Side-chain changes in a minibinder against a bacterial GNAT family N-acetyltransferase

The target was a bacterial GNAT family N-acetyltransferase, or possibly one domain of it: MINWEWRHFDELSGADLYAVMASRQDVFILEQTCLYPDLDGYDQGAHHLLGWHTVDGARVLAAYLRCIAPGVKFDDMSLGRVLTTKGARGGGSGRALVAEGIACAERQYPGQRIRIGAQQHLEPFYAGFGFATVSEPYDEDGIMHIDMLR

The starting design was a minibinder of 94 residues: GENMTLEELEKRYKELSKEFAKVLKEAKKLGREYKKNPSPEIYQKIFDKSMEAMKIFAQMVETQRLIARKKGGTEEEVEEAAMDVYDQDFEIKR

Here is the predicted structure of the unmutated complex.
């Protein structure tokens, strides 16, 4: 069972922020070899969704995403840095994260659309959540992406 | 409809998964080359690799549906199996 926490950056403890940044480093840089500046300046104004497992009485970060407010990066709010940690993958954890992220984002910014930049081969996955493609494909670190809106 | 055995379908899935990983690795290498030396030729190679990756991934998803059907799965279980493929590779980095 995943325990969800929705936190503005200013509400994150140092320990939780460290867990978030360590997980982003592990997944995007080390596993996926996406060699980009991960700390892009948008974290401080964003909300962060943290999904926790409990393992032997201790919390372990299992899932995470970032929600950037409308009018900051795009006119719409946007979800990004969407990940599950290696030990938590499978069993529908990715679907659960996206569903929870949409619900939290909609509560935070009612009536606003949600923008994502997804790897092109994942279009059917995100379409199942009601996202529709709104851009031509574009390159991001060698992987073609599309922008989608919900 | 494919008349492959369960064993043949599982072997096909493993082969597709390995090829998908290889194609993505090649695409990332091209992306790094493009950053160093932007050219239309390298960009076209990136695009072609992305189309190849999409085709392989779609085959992985469909093969998992076929595996679930061969095991006697309900339509819901078949779609769960398909979605499990996406759960292993769904991340958004932007």
């Amino acid at each position: 069972m995943i325990n969800w926490e929705w936190r503005h950056f200013d509400e994150l403890s140092g320990a939780d922020l460290y867990a978030v940044m360590a997980s982003r480093q592990d997944v995007f840089i080390l596993e996926q070899t996406c060699l980009y500046p991960d700390l892009d300046g948008y974290d401080q104004g964003a909300h962060h969704l943290l999904g926790w497992h409990t393992v032997d009485g201790a919390r372990v970060l299992a899932a995470y995403l970032r929600c950037i407010a409308p009018g900051v990066k795009f006119d719409d709010m946007s979800l990004g840095r969407v990940l599950t940690t290696k030990g938590a993958r499978g069993g529908g954890s990715g679907r659960a994260l996206v569903a929870e992220g949409i619900a939290c984002a909609e509560r935070q910014y009612p009536g606003q659309r949600i923008r994502i930049g997804a790897q092109q081969h994942l279009e059917p996955f995100y379409a199942g959540f009601g996202f529709a493609t709104v851009s031509e494909p574009y390159d991001e670190d060698g992987i073609m992406h599309i922008d989608m809106l919900r | 409809g494919e008349n492959m055995t369960l064993e043949e379908l599982e072997k096909r899935y493993k082969e597709l998964s390995k090829e998908f990983a290889k194609v993505l690795k090649e695409a990332k290498k091209l992306g790094r080359e493009y950053k160093k030396n932007p050219s239309p030729e390298i960009y076209q190679k990136i695009f072609d690799k992305s189309m190849e990756a999409m085709k392989i991934f779609a085959q992985m998803v469909e093969t998992q549906r076929l595996i679930a059907r061969k095991k006697g799965g309900t339509e819901e279980e078949v779609e769960e199996a398909a979605m499990d493929v996406y759960d292993q590779d769904f991340e958004i980095k932007r």

All structures and binding effects described here came from computation, not from measurement.

The binder had three helices and a C-terminal tail. Its first two helices lay against the target around H121 and the stretch from D139 to M144, while the third met the target's R95, L122 and F125. The tail, binder residues 89 to 94, ran along the target's R81 and V82, pairing with them backbone to backbone. Each variant was made from the best design so far, called the current lead, and compared with it.

1. The first variant was K35E+Y86E, and predicted binding worsened greatly. In helix 1, K35 had formed a salt bridge with the target's D141, so glutamate put like charges together. In helix 3, Y86 had rested on the target's L122 and F125, whereas glutamate reached only F125. Repulsion and lost hydrophobic contact were both plausible causes, but could not be separated.

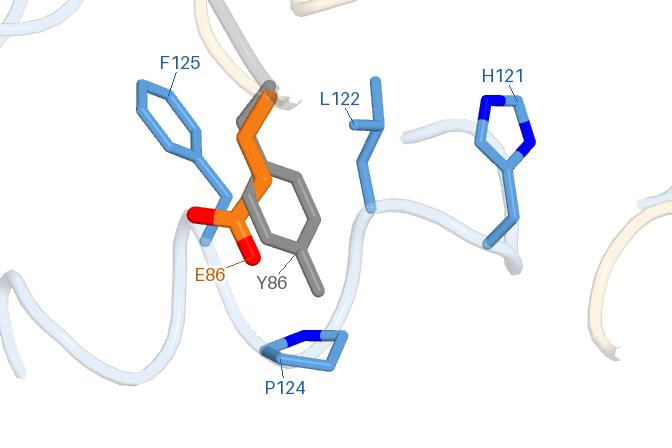
Y86E, with the old side chain in gray, the new one in orange and target residues H121, L122, P124 and F125 in blue. Each close-up shows one of several predicted models, with close polar atoms joined by dashes; the discussion ignores those that don't recur across predictions.

2. The computed effect of L24F+E91D was that predicted binding grew neither stronger nor weaker. Phenylalanine in helix 1 lay against the target's Q119 and I143, where leucine had only grazed I143. In the tail, the shorter aspartate kept the salt bridge to the target's R89 but traded contact with its V27, F28 and V82 for hydrogen bonds to its Q32 and T84 backbone. Gains and losses may have cancelled.

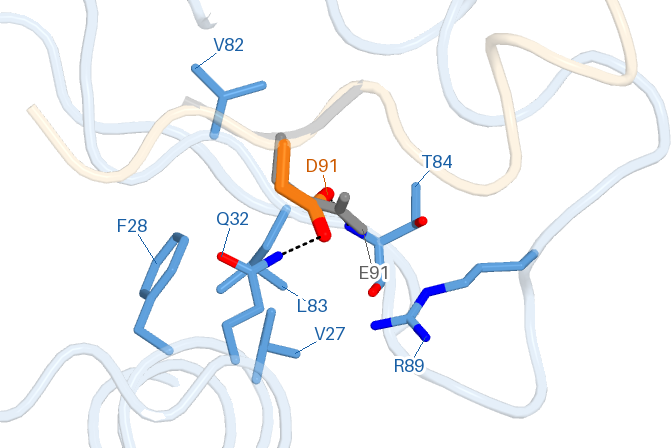
E91D among target residues V27, F28, Q32, V82, T84 and R89.

3. With Y34K+M83E, predicted binding was essentially unchanged from the current lead. K34 in helix 1 gained a salt bridge to the target's D139, and E83 in helix 3 gained one to its R95, but the methionine's contact with target F125 disappeared. Exposed salt bridges often add little, because water already satisfies the charges. The starting design remained the current lead.

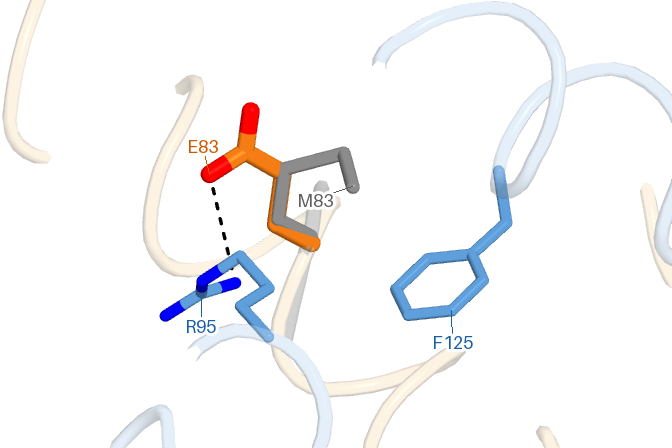
M83E beside target residues R95 and F125.

4. Given M54L+E91H, modelled binding rose. Leucine in helix 2 touched the target's Q120 and H121, as methionine had. Histidine in the tail gave up the salt bridge to the target's R89, stayed against its V27 and L83, and hydrogen-bonded to its Q32 and T84 backbone. Aspartate had made those bonds too without a net gain, so the contacts did not settle which change helped. Both were carried forward in the new current lead.

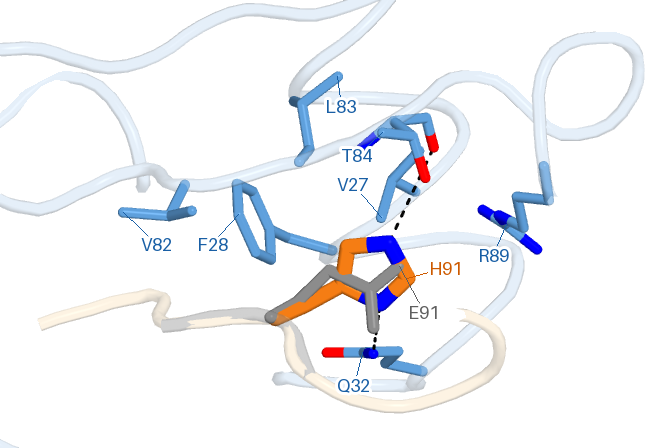
E91H among target residues V27, Q32, L83, T84 and R89.

5. The variant D89A+F90W was predicted to underperform the current lead. F90 in the tail had nestled among the target's V82, G94, L97, V98 and F125. Tryptophan lay instead against the target's V27, L83 and R89, and the neighbouring binder residue H91 lost contacts there. The larger ring probably did not fit the original pocket, although alanine also removed a hydrogen bond to the target's H121 and may have shared the blame.

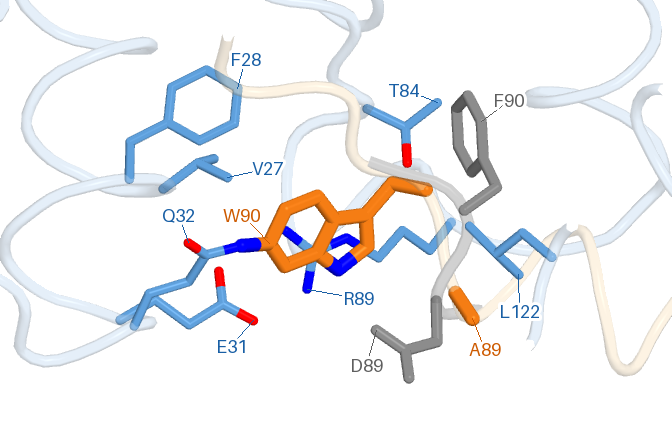
F90W and D89A with target residues V27, F28, Q32, T84, R89 and L122.

6. Next came F57M+K93R, for which computed binding held. Methionine in helix 2 preserved the phenylalanine's contact with the target's H121. Arginine in the tail stayed against the target's F28 and Y36 but lost the lysine's contact with its C34 and salt bridge to its D38. New contacts from the binder's Y43 and I46 to target M144 may have compensated. Neither change was kept.

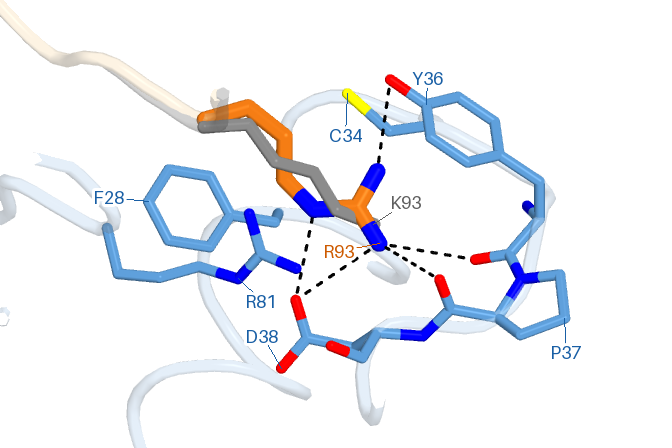
K93R near target residues F28, C34, Y36, D38 and R81.

7. The effect of D87R was that predicted binding became much weaker. D87, near the end of helix 3, had formed a salt bridge with the target's R95 and hydrogen bonds to the backbone of its G92 and R95. The variant could not be placed reliably, so its contacts were unknown. A long, positive side chain was presumably ill suited to a site that had held a short acid.

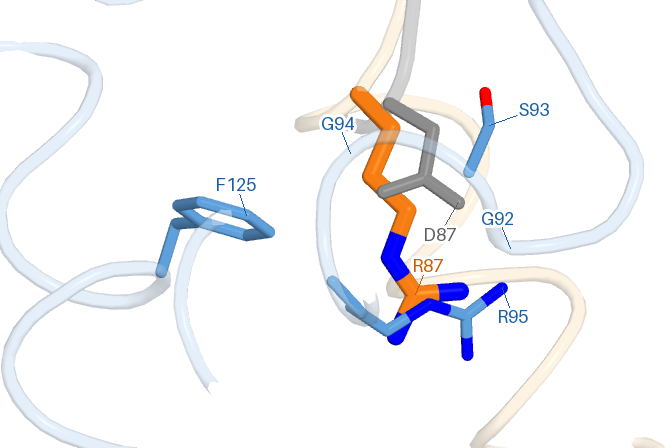
D87R, laid onto the earlier design's pose, with target residues G92, S93, G94, R95 and F125.

8. For R94L, predicted binding stayed about where the current lead had it. The binder's terminal arginine had made a hydrogen bond to the target's Y138 and a salt bridge to its E140. Leucine made neither, but lay against both residues and the target's H145. This suggested that the positive charge was dispensable. The change was not adopted.

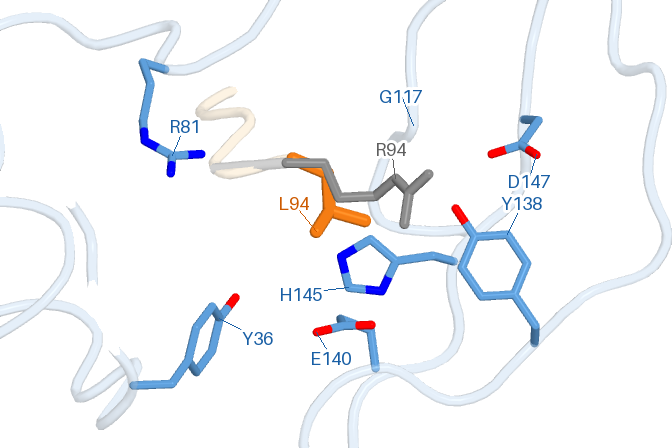
R94L among target residues G117, Y138, E140 and H145.

9. Modelled binding, given L24K+E80A, stayed level. Lysine in helix 1 hydrogen-bonded to the target's Q119 and leaned on its I143, while alanine in helix 3 gave up a salt bridge to its R95. Either the effects offset each other or neither mattered much, and the current lead stood.

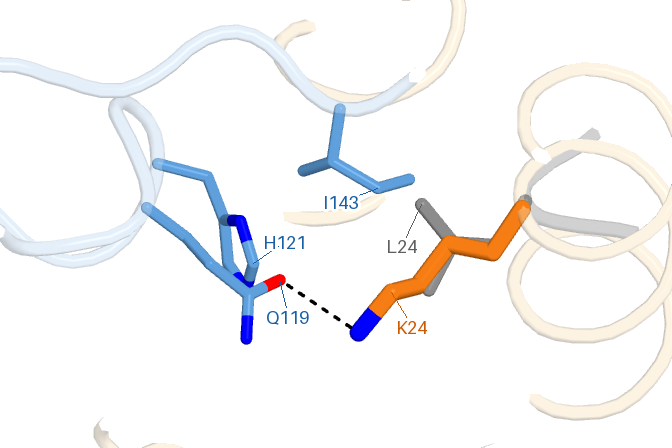
L24K beside target residues Q119, H121 and I143.

10. With D87L, the binder was predicted to fall far short of the current lead. Leucine touched the target's G94 and F125 but could not reproduce the aspartate's backbone hydrogen bonds or its salt bridge to target R95. The binder's D84 lost its own bridge to that arginine too. Hydrophobic contact seemed a poor substitute for this polar network.

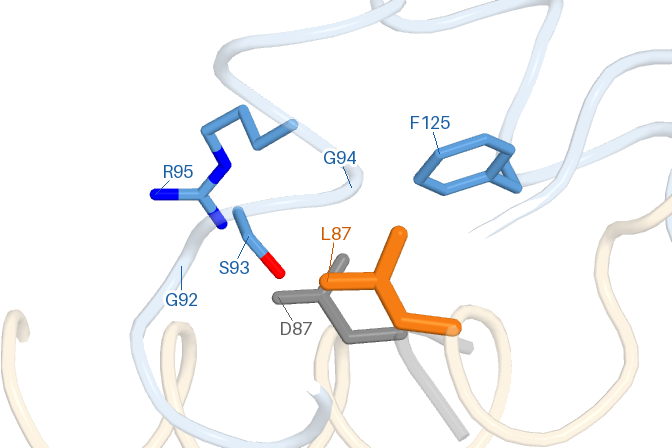
D87L with target residues G92, G94, R95 and F125.

11. In the case of Y86I, computed binding worsened sharply. The tyrosine had spread across the target's L122, P124 and F125, whereas isoleucine reached only F125, as glutamate had earlier. Because this change came alone and was still hydrophobic, it suggested that the patch needed the reach and flat face of an aromatic ring.

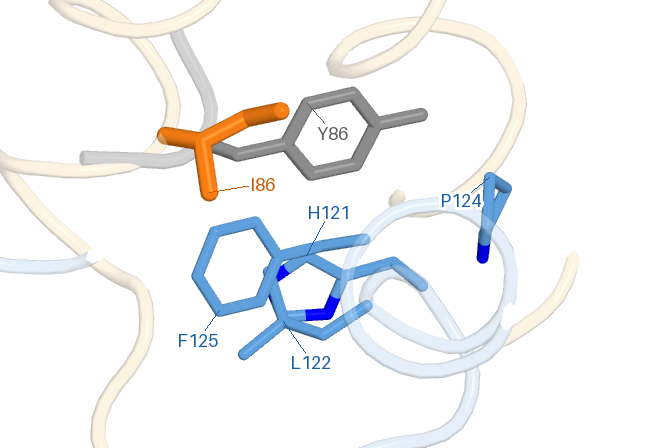
Y86I against target residues H121, L122, P124 and F125.

12. L24I was expected to make binding neither stronger nor weaker. Isoleucine settled against the target's I143, which leucine had only brushed, but the change was not kept. Together with the phenylalanine and lysine variants, this pointed to a tolerant position at the edge of the interface.

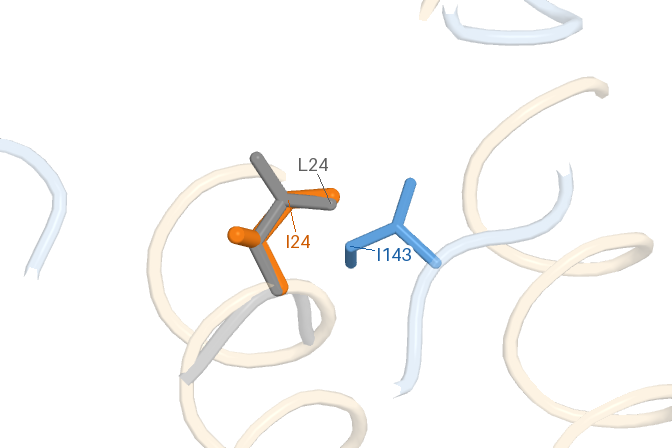
L24I beside target residue I143.

13. R32K left predicted binding much the same as that of the current lead. The arginine in helix 1 had made only glancing contact with the target's L35, and lysine found no lasting partner. A swap that preserved charge at such a marginal site probably had little to disturb, and it was not carried forward.

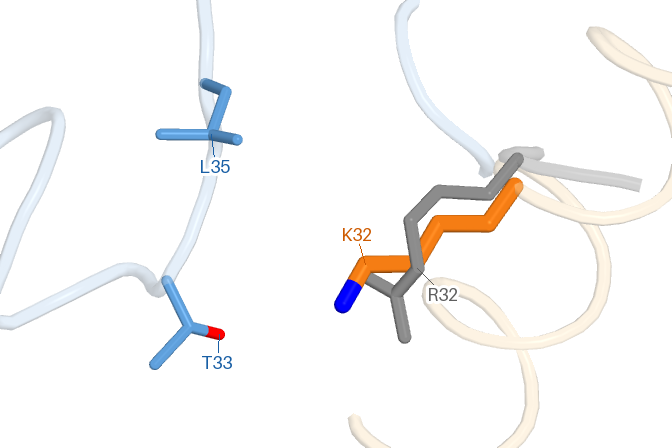
R32K near target residues T33 and L35.

14. Given F57Q, modelled binding dropped. Phenylalanine had rested on the target's H121, while glutamine scarcely reached it, and the binder's Y86 lost contact with target L122. New hydrogen bonds elsewhere along helix 2 did not make up the difference. Since methionine had been tolerated in a paired change, the position appeared to need hydrophobic bulk, though not necessarily a ring.

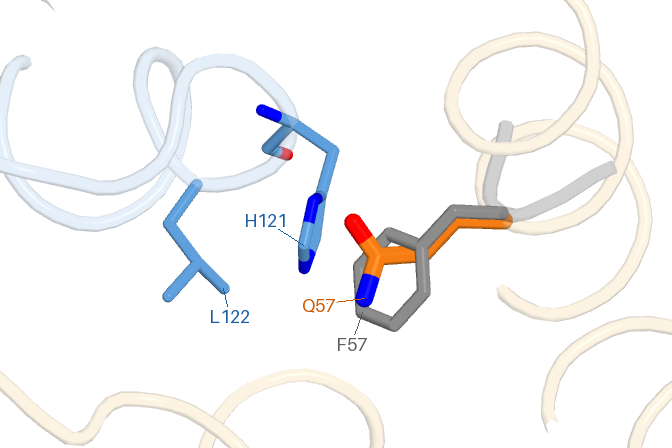
F57Q beside target residues H121 and L122.

15. The D87W variant was predicted to underperform the current lead by a wide margin. Tryptophan lay against the target's R95 but made neither the salt bridge nor the backbone hydrogen bonds. Basic, aliphatic and aromatic replacements had now all fared badly, which implied a specific need for the small carboxylate.

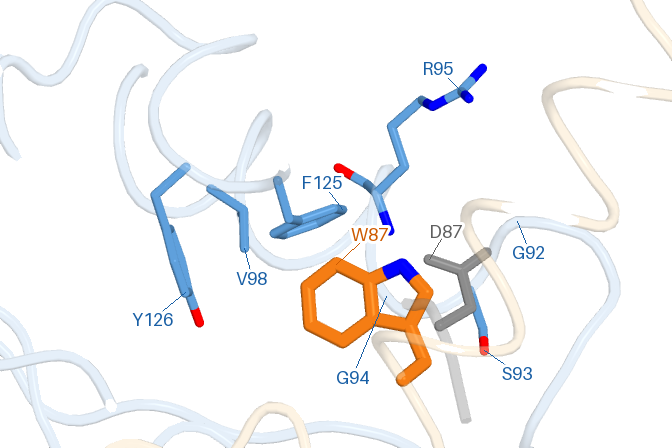
D87W among target residues G92, G94, R95, V98, F125 and Y126.

16. The next change was R94Q, and predicted binding improved. Glutamine kept the hydrogen bond to the target's Y138 and replaced the salt bridge to its E140 with a hydrogen bond, while the residue's backbone bonded to target R81. As leucine had been merely neutral, the gain probably came from a compact side chain able to hydrogen-bond, more than from removing charge. R94Q joined M54L+E91H in the current lead.

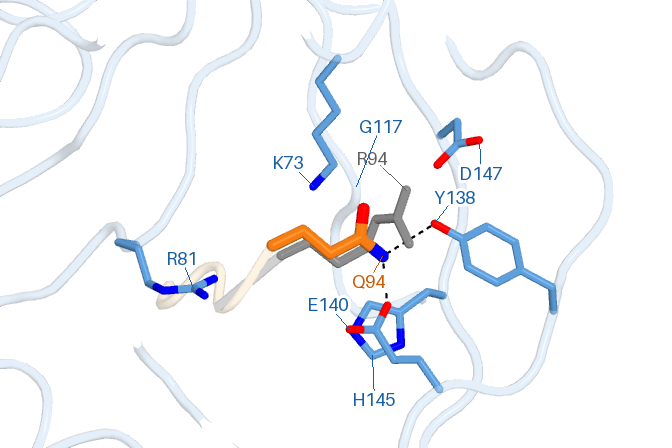
R94Q among target residues R81, G117, Y138 and E140.

17. The effect of E80G was that predicted binding got weaker. In this comparison, glutamate and glycine alike hardly touched the target's R95, so the contacts did not explain the loss. Alanine had been tolerated here alongside L24K, and it favors helices whereas glycine loosens them, so a less stable helix 3 was a reasonable inference.

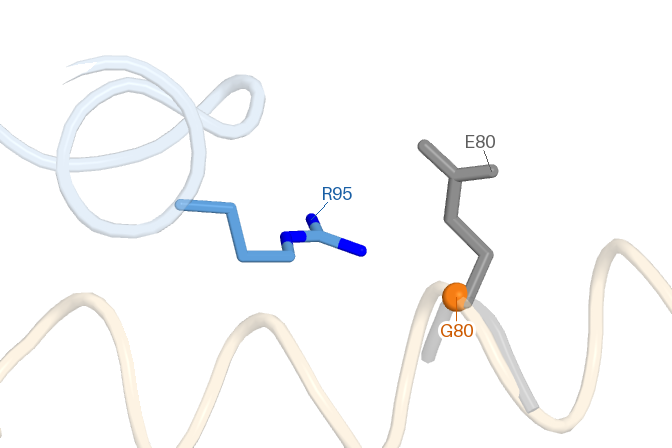
E80G near target residue R95.

18. With F90M, computed binding improved on the current lead. Methionine kept contact with the target's V82, G94 and F125, and the backbone hydrogen bond to its Y126 remained, although contacts such as those with its L97 and V98 were lost. Nearby, the binder's Y86 gained contact with target P124, and D87 traded its bond to target G92 for contact with G94. A flexible side chain may have let these neighbours settle better. The change was kept.

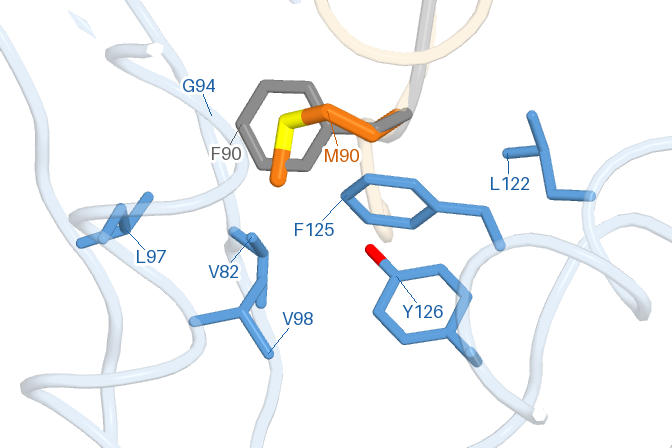
F90M among target residues V82, G94, L97, V98, F125 and Y126.

The best design overall carried M54L+F90M+E91H+R94Q. It was predicted to bind far better than the starting design, and its interface was modelled with confidence.

Its sequence was: GENMTLEELEKRYKELSKEFAKVLKEAKKLGREYKKNPSPEIYQKIFDKSMEALKIFAQMVETQRLIARKKGGTEEEVEEAAMDVYDQDMHIKQ

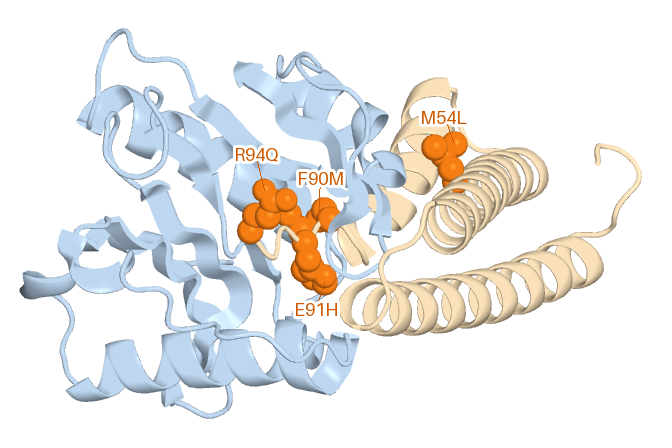
The final complex, with the target in pale blue, the binder in pale orange and the side chains that differ from the start as orange spheres.

Taken together, the predictions favored an interface carried by the end of helix 3 and the tail. The clearest preferences were for aspartate at binder position 87, facing the target's R95 and the adjacent backbone, and for the aromatic tyrosine at 86, covering the target's L122, P124 and F125. A sizeable hydrophobic side chain at binder position 57 supported them against target H121.

In the tail, the predictions favored a flexible hydrophobic methionine at 90 and a neutral, hydrogen-bonding glutamine at 94. Histidine at 91 and leucine at 54 in helix 2 were favored as a pair, with their separate contributions unknown. The binder's I92 paired with the backbone of the target's R81 and V82, but was never varied.

The predictions disfavored every replacement tried for the binder's D87 and Y86, along with glutamine at 57 and glycine at 80. Tryptophan at 90 and an acid at 35, facing the target's D141, were also suspect, though each was tried only alongside another change. Extra contacts at the margins and added surface salt bridges brought no evident predicted gain.